Side-chain changes in a nanobody modelled against a bacterial transcriptional regulator

The site on this bacterial transcriptional regulator posed a problem of mixed chemistry. A helical face interspersed acidic and amide side chains with hydrophobic ones, and beside it lay strands carrying aromatic, aliphatic and charged residues and a loop rich in basic groups. A binder had to cover the nonpolar surface while finding partners for any polar groups it took out of water. All structures and binding effects described here were predicted by computation, and none was measured.

Target sequence: MVKRTPKRRSIIKTVDEEYKLTKPRKGAKLRREVWQSEDGEVVRYNLAYINHRICGRDNGRVLGYDNSHEGHHRHFMGSVEPVLFDSYETIVQRFEDEPAGMWRKEDEQAKSQGYRGHRNR

Starting nanobody sequence: QVQLVESGGGLVQPGGSLRLSCVASGFPFISLLTNWFRQAPGKEREFVAGVRLLSGSTYYADSVKGRFTVSRDDAKNTVYLQMNSLKPEDTGVYYCKRTDLSTGKDLWGQGTQVTVSS

In silico complex, binder last:
Amino acid sequence: MVKRTPKRRSIIKTVDEEYKLTKPRKGAKLRREVWQSEDGEVVRYNLAYINHRICGRDNGRVLGYDNSHEGHHRHFMGSVEPVLFDSYETIVQRFEDEPAGMWRKEDEQAKSQGYRGHRNR
Amino acid sequence: QVQLVESGGGLVQPGGSLRLSCVASGFPFISLLTNWFRQAPGKEREFVAGVRLLSGSTYYADSVKGRFTVSRDDAKNTVYLQMNSLKPEDTGVYYCKRTDLSTGKDLWGQGTQVTVSS
Repeated sequence: MVKRTPKRRSIIKTVDEEYKLTKPRKGAKLRREVWQSEDGEVVRYNLAYINHRICGRDNGRVLGYDNSHEGHHRHFMGSVEPVLFDSYETIVQRFEDEPAGMWRKEDEQAKSQGYRGHRNR
Repeated sequence: QVQLVESGGGLVQPGGSLRLSCVASGFPFISLLTNWFRQAPGKEREFVAGVRLLSGSTYYADSVKGRFTVSRDDAKNTVYLQMNSLKPEDTGVYYCKRTDLSTGKDLWGQGTQVTVSS
């Protein structure tokens, strides 16, 4: 049996989820990645709503939260800003709430634009 | 065609319990959000409880906190509402609303009647 000698504070990826969206957001996806230490502490995370049709920057990340560059950051349409960190649970709840509202607005605006002037392009 | 089917309603005495189920009929889908609402005769539909996909967070109207519990069984694509310590004011039609992850559209069930009466 070949066993690695455990290193203190090893980090493993415990979550790697991807959800592909369909019409009217075909090609968009949600991504959730989490890395944890041996004691269960979340050490790294990446939460992303990706839609290349809406955002051509930041690899299509319309909205994201991560801590990959020291500190906690919110990505939005190519801009990056630091965010106050309370807990991973709070961050994931923010991430869940924001896309739902954005999708609702996208659908409402598409219906309105289709009746008012979209066809003139 | 996909429909949500609520079940588990019925007539129960005050202090009793019921467990409601919400399952997608015909074609399973992944729900970003699942919320329970209720509507008493002559009243507006009101929020009762809900659960989120990614965080798993549950949340409750003040009138049901401590008495109702939302849970889910992802293998069965089912969300449950456990209702304990039922009161006459809990009487109404209970609806499940699920937001489809892939389309962002809300789906409503047809409802299940809950009657709490002595």

Residues were numbered sequentially along each chain, without an antibody numbering scheme. In the starting model, the nanobody's CDR2 lay against the target helix around E96, while CDR1 and CDR3 reached the target's Y19 and its surroundings. Every change was made in the nanobody, and each mutant was compared with the parent, meaning the best design up to that point.

L53D, in CDR2, improved the modelled interface. The leucine had rested against target Y19, whereas the aspartate kept only the backbone hydrogen bond to target E96. The pose shifted, bringing binder L32 onto target L30, E96 and P99, while binder L54 left Y19 and binder L101 left Y19 and L21. Since the carboxylate found no partner, the benefit may have come from this repositioning. The mutant became the parent.

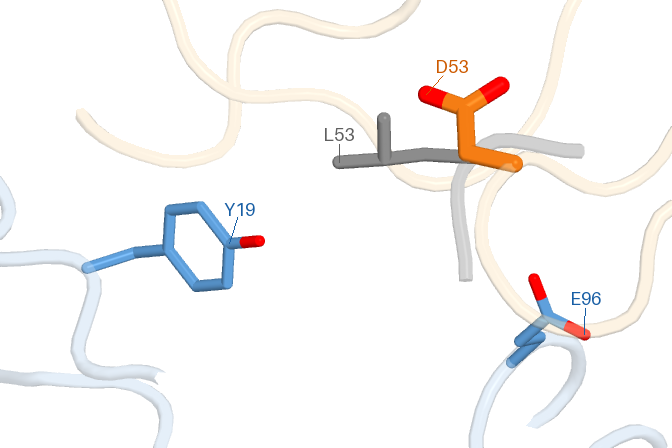
L53D is shown with target Y19 and E96, with the old side chain gray, the new one orange and target residues blue, as in all close-ups. Here and below, any dashes link polar atoms that lie close in one sampled model; some don't hold up in repeat predictions, and the text doesn't count them.

I30D, in CDR1, lowered the predicted affinity. Isoleucine had covered target Y19 and L21, but aspartate touched only L21. In the shifted pose, binder L32 lost target L30, although binder L101 picked it up and binder L54 reached target V92. A carboxylate was probably a poor substitute for hydrocarbon on this nonpolar patch, and the change was dropped.

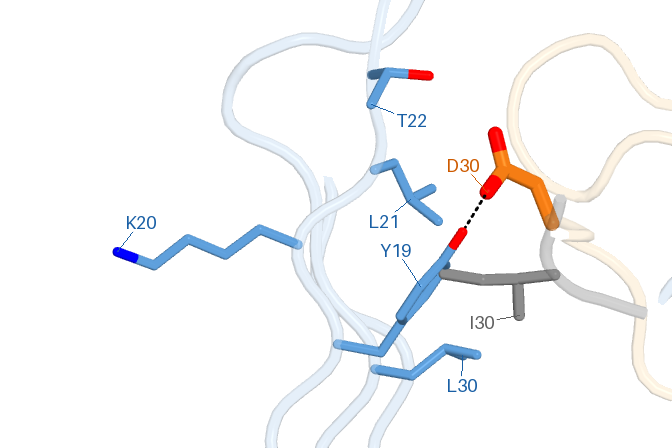
I30D is shown with target Y19, K20, L21, T22 and L30.

S57Y was computed to be unfavorable. This CDR2 serine had both touched target Q93 and hydrogen-bonded to it, and tyrosine preserved only the touch. Its hydroxyl, carried much farther from the backbone, was presumably out of position for the amide. Serine was retained.

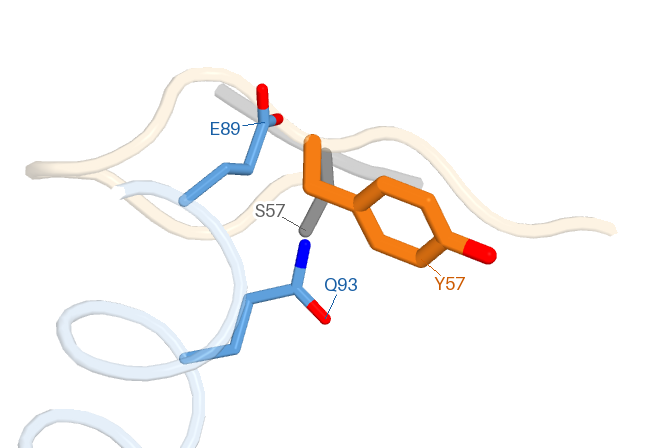
S57Y is shown with target E89 and Q93.

With R52L in CDR2, the modelled interface deteriorated sharply. The parent's arginine lay along target Q93 and E96 and formed a salt bridge with D97. The mutant could not be placed reliably on the target, consistent with the removal of a positive charge that complemented this acidic stretch of helix.

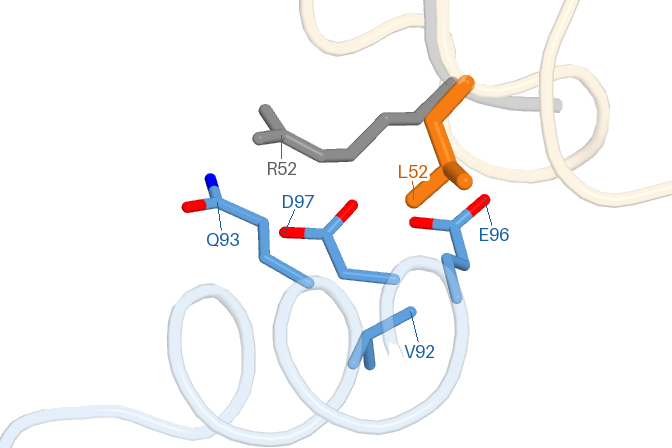
R52L is laid onto the parent's pose, with target V92, Q93, E96 and D97.

S55D, also in CDR2, gave a much lower predicted affinity. Serine had sat against target V92 and hydrogen-bonded to target E96 through both backbone and side chain. No dependable complex emerged with aspartate, which would have replaced a hydrogen-bond donor with a larger, negative group beside the glutamate.

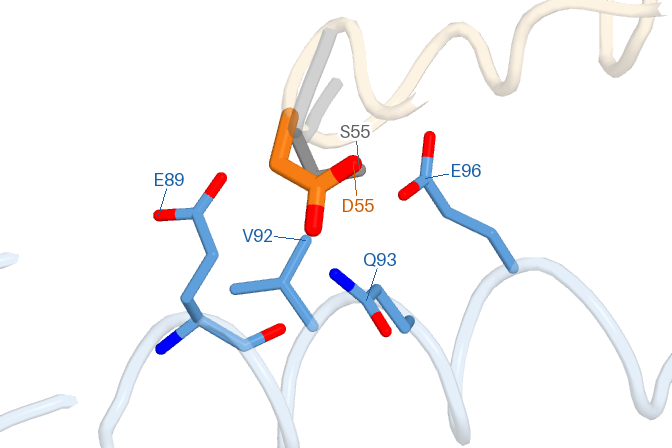
S55D is laid onto the parent's pose, with target E89, V92, Q93 and E96.

In CDR3, S102T was computed to be strongly unfavorable. The serine fitted closely against the target loop, hydrogen-bonding to the backbone and side chain of T22 and, through its own backbone, to R25. Threonine kept the hydroxyl, yet the binding mode became uncertain. Its branching methyl group may have disturbed that arrangement.

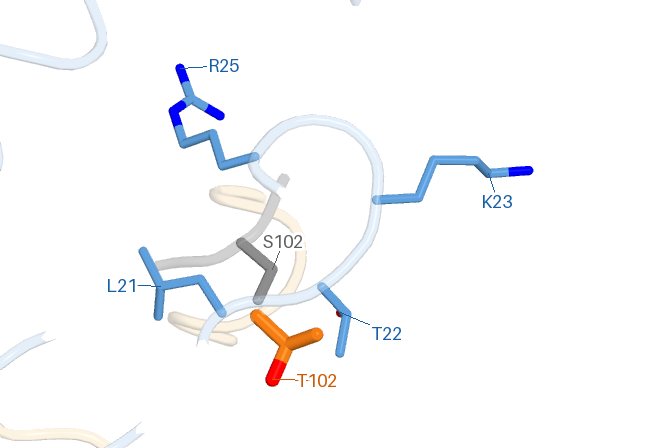
S102T is laid onto the parent's pose, with target L21, T22, K23 and R25.

The mutant L54A/L101D/D106E had a far lower predicted affinity. In the parent, L54 in CDR2 contacted target R32, F95 and E96, L101 in CDR3 leaned on target W103, and D106 in CDR3 had no consistent partner. The mutant yielded no trustworthy pose. Giving up both leucines' hydrophobic packing was a plausible cause, but the changes could not be separated.

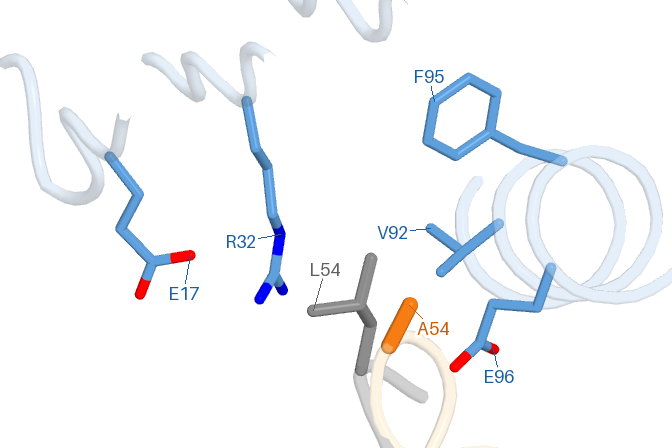
L54A is laid onto the parent's pose, with target E17, R32, V92, F95 and E96.

R52K caused a marked deterioration of the modelled interface, leaving no well-defined pose. Lysine preserved the charge, so charge alone seemed insufficient here. The longer reach and flat, multiply donating guanidinium of arginine probably let it lie along target Q93 and E96 while pairing with D97.

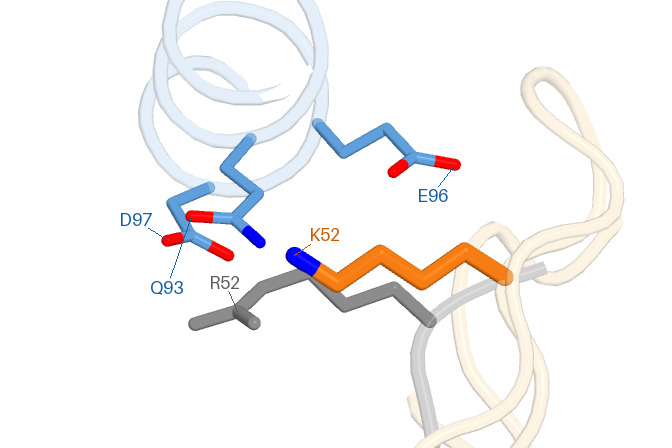
R52K is shown with target Q93, E96 and D97.

R52V/T103N/D106Y was computed to be unfavorable. The nanobody bound in a different pose, with V52 against target Y88, E89 and V92 and the salt bridge to D97 gone. In CDR3, T103 had contacted target P24 and made a backbone hydrogen bond to R25, whereas N103 only grazed target W103. The new Y106 hydrogen-bonded to target D97. These substitute contacts apparently did not repay those lost, and the parent stood.

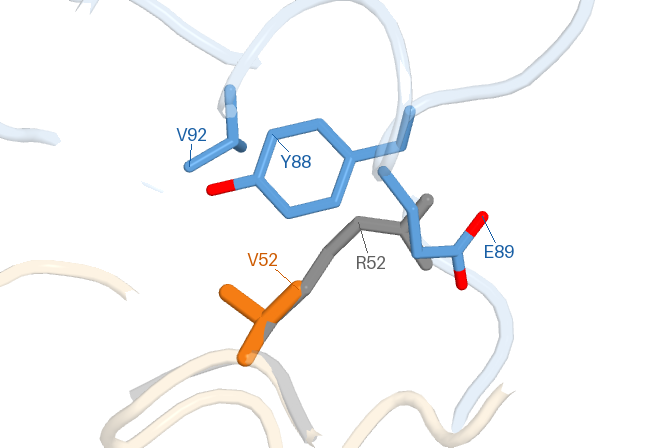
R52V is shown with target Y88, E89 and V92, with the parent laid onto the new pose.

For R52L/L54Y/G104P, predicted affinity fell steeply. Alongside the loss of the arginine's salt bridge, a polar ring replaced the leucine facing target R32 and F95, and proline constrained a CDR3 position that had only brushed target R25 and W103. No convincing complex was obtained. R52L alone had already had this effect, so little could be learned about the other two changes.

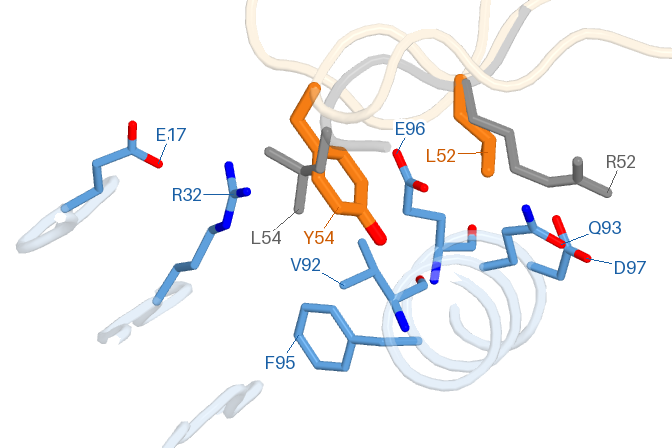
L54Y and R52L are laid onto the parent's pose, with target E17, R32, V92, Q93, F95, E96 and D97.

L54F raised the predicted affinity. Phenylalanine preserved the leucine's contacts with target R32, F95 and E96, including the backbone hydrogen bond to E96, and also reached Y19. The larger nonpolar ring appeared to span the space between helix and strands more fully, outweighing binder L32's loss of target P99. This mutant, carrying L53D/L54F, became the parent.

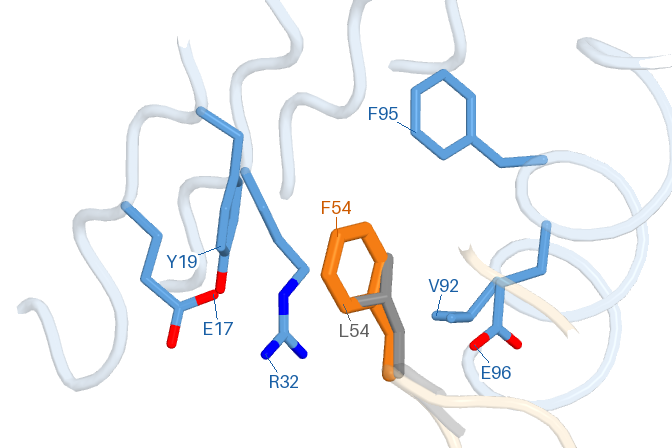
L54F is shown with target E17, Y19, R32, V92, F95 and E96.

L33K/D53L/S102Q was computed to be highly unfavorable. In CDR1, K33 exchanged the leucine's packing against target E96 for a salt bridge with D97. Position 53 kept its backbone bond, while Q102 made a hydrogen bond to target T22 but lacked the serine's wider network. Binder T99 moved from target A100 to W103 and binder L101 gained target L30, but binder I30 lost target L21 and binder T103 lost P24. The added salt bridge did not rescue the combination, and no one change could be blamed.

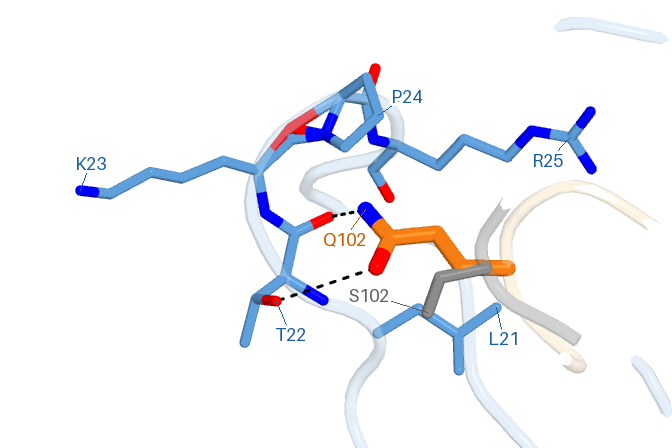
S102Q is shown with target L21, T22, K23, P24 and R25.

The reversion D53L on its own made the modelled interface deteriorate. Both residues engaged target E96 only through the backbone, and the leucine did not recover its original contact with Y19. Binder L101 gained target L30 and binder T99 lost target A100. These small differences did not clearly explain the result, and aspartate stayed in the parent.

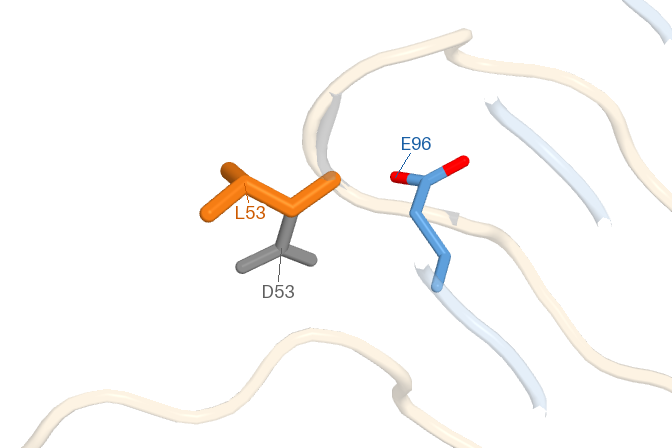
D53L is shown with target E96.

Predicted affinity was much lower for S57R/T99Y/L101V. In the parent, S57 hydrogen-bonded to target Q93. In CDR3, T99 and L101 both touched target A100, with T99 hydrogen-bonded to R104 and the L101 backbone to W103. The mutant had no reliable pose, perhaps because two small hydroxyl-bearing residues became bulky as the leucine was shortened, though their individual effects were unresolved.

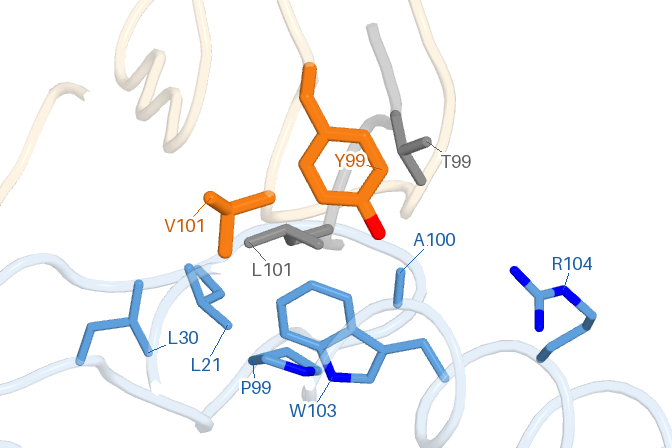
L101V and T99Y are shown with target L21, L30, P99, A100, W103 and R104.

S102T, now made in the F54 parent, was computed to be very unfavorable. Threonine still touched target T22 but made none of the serine's hydrogen bonds to T22 or R25. Elsewhere, binder L32 regained target P99 and binder T99 lost A100. The missing bonds supported the idea that branching close to the backbone spoiled the fit to the target loop.

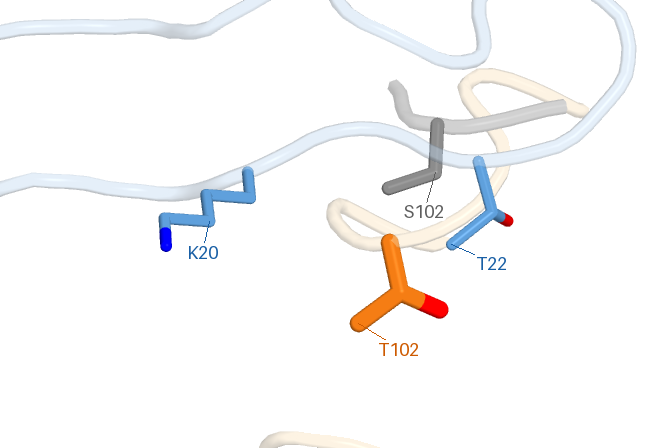
S102T is shown with target K20 and T22, with the parent laid onto the new pose.

With S55L, the modelled interface deteriorated severely, and the nanobody's placement was no longer certain. Leucine might have suited the neighboring target V92, but it was bulkier than serine and could not donate a side-chain hydrogen bond to target E96. Together with S55D, this pointed to a need for a small donor.

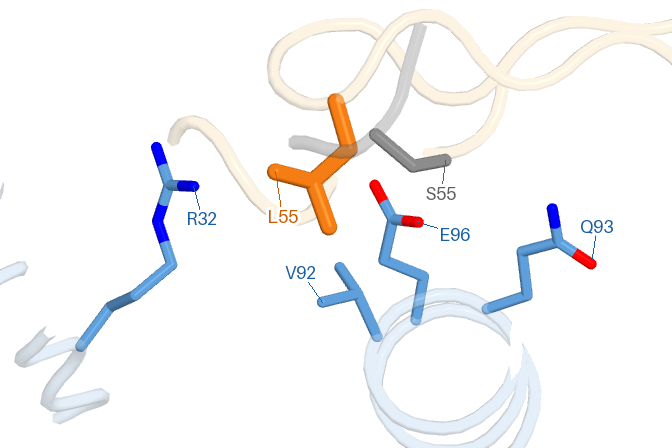
S55L is laid onto the parent's pose, with target R32, V92, Q93 and E96.

F54N reduced the predicted affinity greatly. The ring had lain among target Y19, R32, F95 and E96, and with asparagine no credible pose was found. A short polar amide presumably could not supply the nonpolar surface that leucine and phenylalanine had provided.

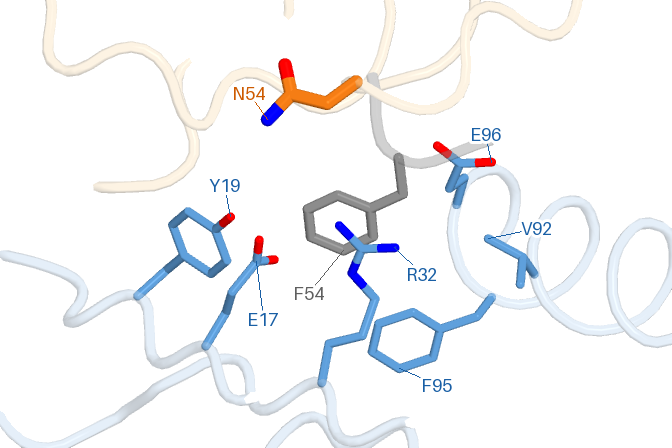
F54N is laid onto the parent's pose, with target E17, Y19, R32, V92, F95 and E96.

L32Y, in CDR1, was computed to be strongly unfavorable. The leucine had fitted against target L30 and E96, whereas the tyrosine mutant lacked a dependable binding mode. A longer, rigid ring tipped with a hydroxyl may have been too large or too polar for that space.

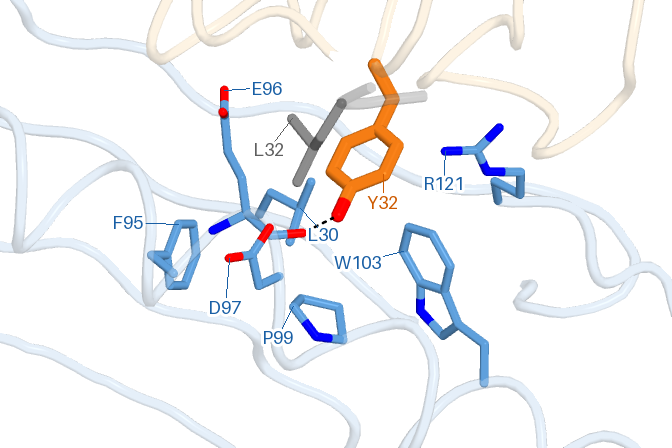
L32Y is shown with target L30, F95, E96, D97, P99, W103 and R121.

F29V/D53L/S102Q improved the modelled interface. Position 29 in CDR1 had no persistent target contact with either residue, and position 53 kept its backbone bond to target E96. Q102 replaced the serine's network with a backbone-to-backbone hydrogen bond to target T22. Binder L32 gained target P99 and W103, and binder T99 also reached W103, while binder I30, L32 and F54 lost target L21, L30 and F95, respectively. Because D53L/S102Q had fared very poorly with L33K, its effect evidently depended on context. F29V might have altered how CDR1 settled, but it was never tested alone. All three changes were kept.

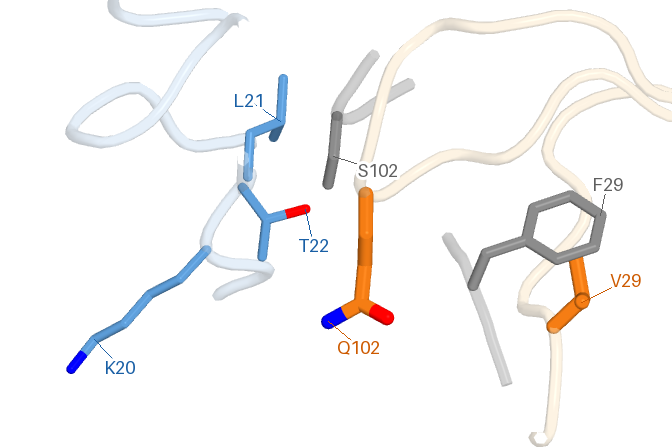
S102Q and F29V are shown with target K20, L21 and T22, with the parent laid onto the new pose.

This mutant was the best design overall, with a confidently modelled interface and a much higher predicted affinity than the starting nanobody. With position 53 back to leucine, its net changes were F29V/L54F/S102Q.

Final nanobody sequence: QVQLVESGGGLVQPGGSLRLSCVASGFPVISLLTNWFRQAPGKEREFVAGVRLFSGSTYYADSVKGRFTVSRDDAKNTVYLQMNSLKPEDTGVYYCKRTDLQTGKDLWGQGTQVTVSS

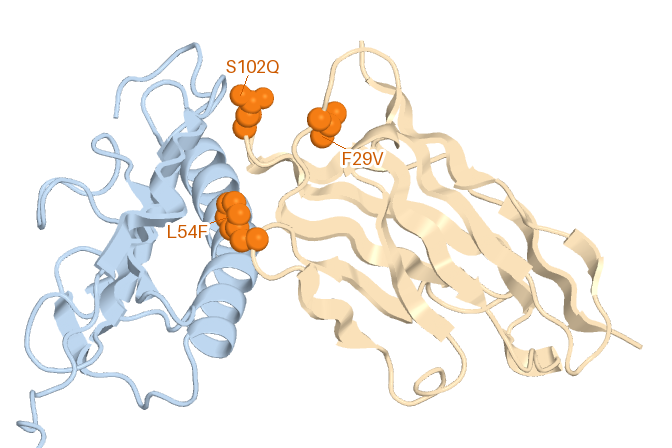
The whole final complex is shown with the target pale blue, the binder pale orange and side chains that differ from the start as orange spheres.

Taken together, the predictions favored a binder whose CDR2 gripped the target helix, with arginine at 52 for target D97, small hydroxyl-bearing serines at 55 and 57 for target E96 and Q93, and backbone hydrogen bonds from positions 53 to 55 to E96. Around this polar core they favored nonpolar side chains: phenylalanine at 54 against target Y19 and R32, isoleucine at 30 against Y19, and leucine at 32 against E96, P99 and W103. Binder L33 and L101 added packing, though neither was changed alone. At 102, serine or, in the final combination, glutamine maintained hydrogen bonding to target T22, and the preferred residue at 53 depended on the other changes present. The predictions argued against replacing binder R52, even with lysine, against charge or bulk at 55, tyrosine at 32 or 57, small polar or acidic residues at the hydrophobic positions 30 and 54, and the branched threonine at 102.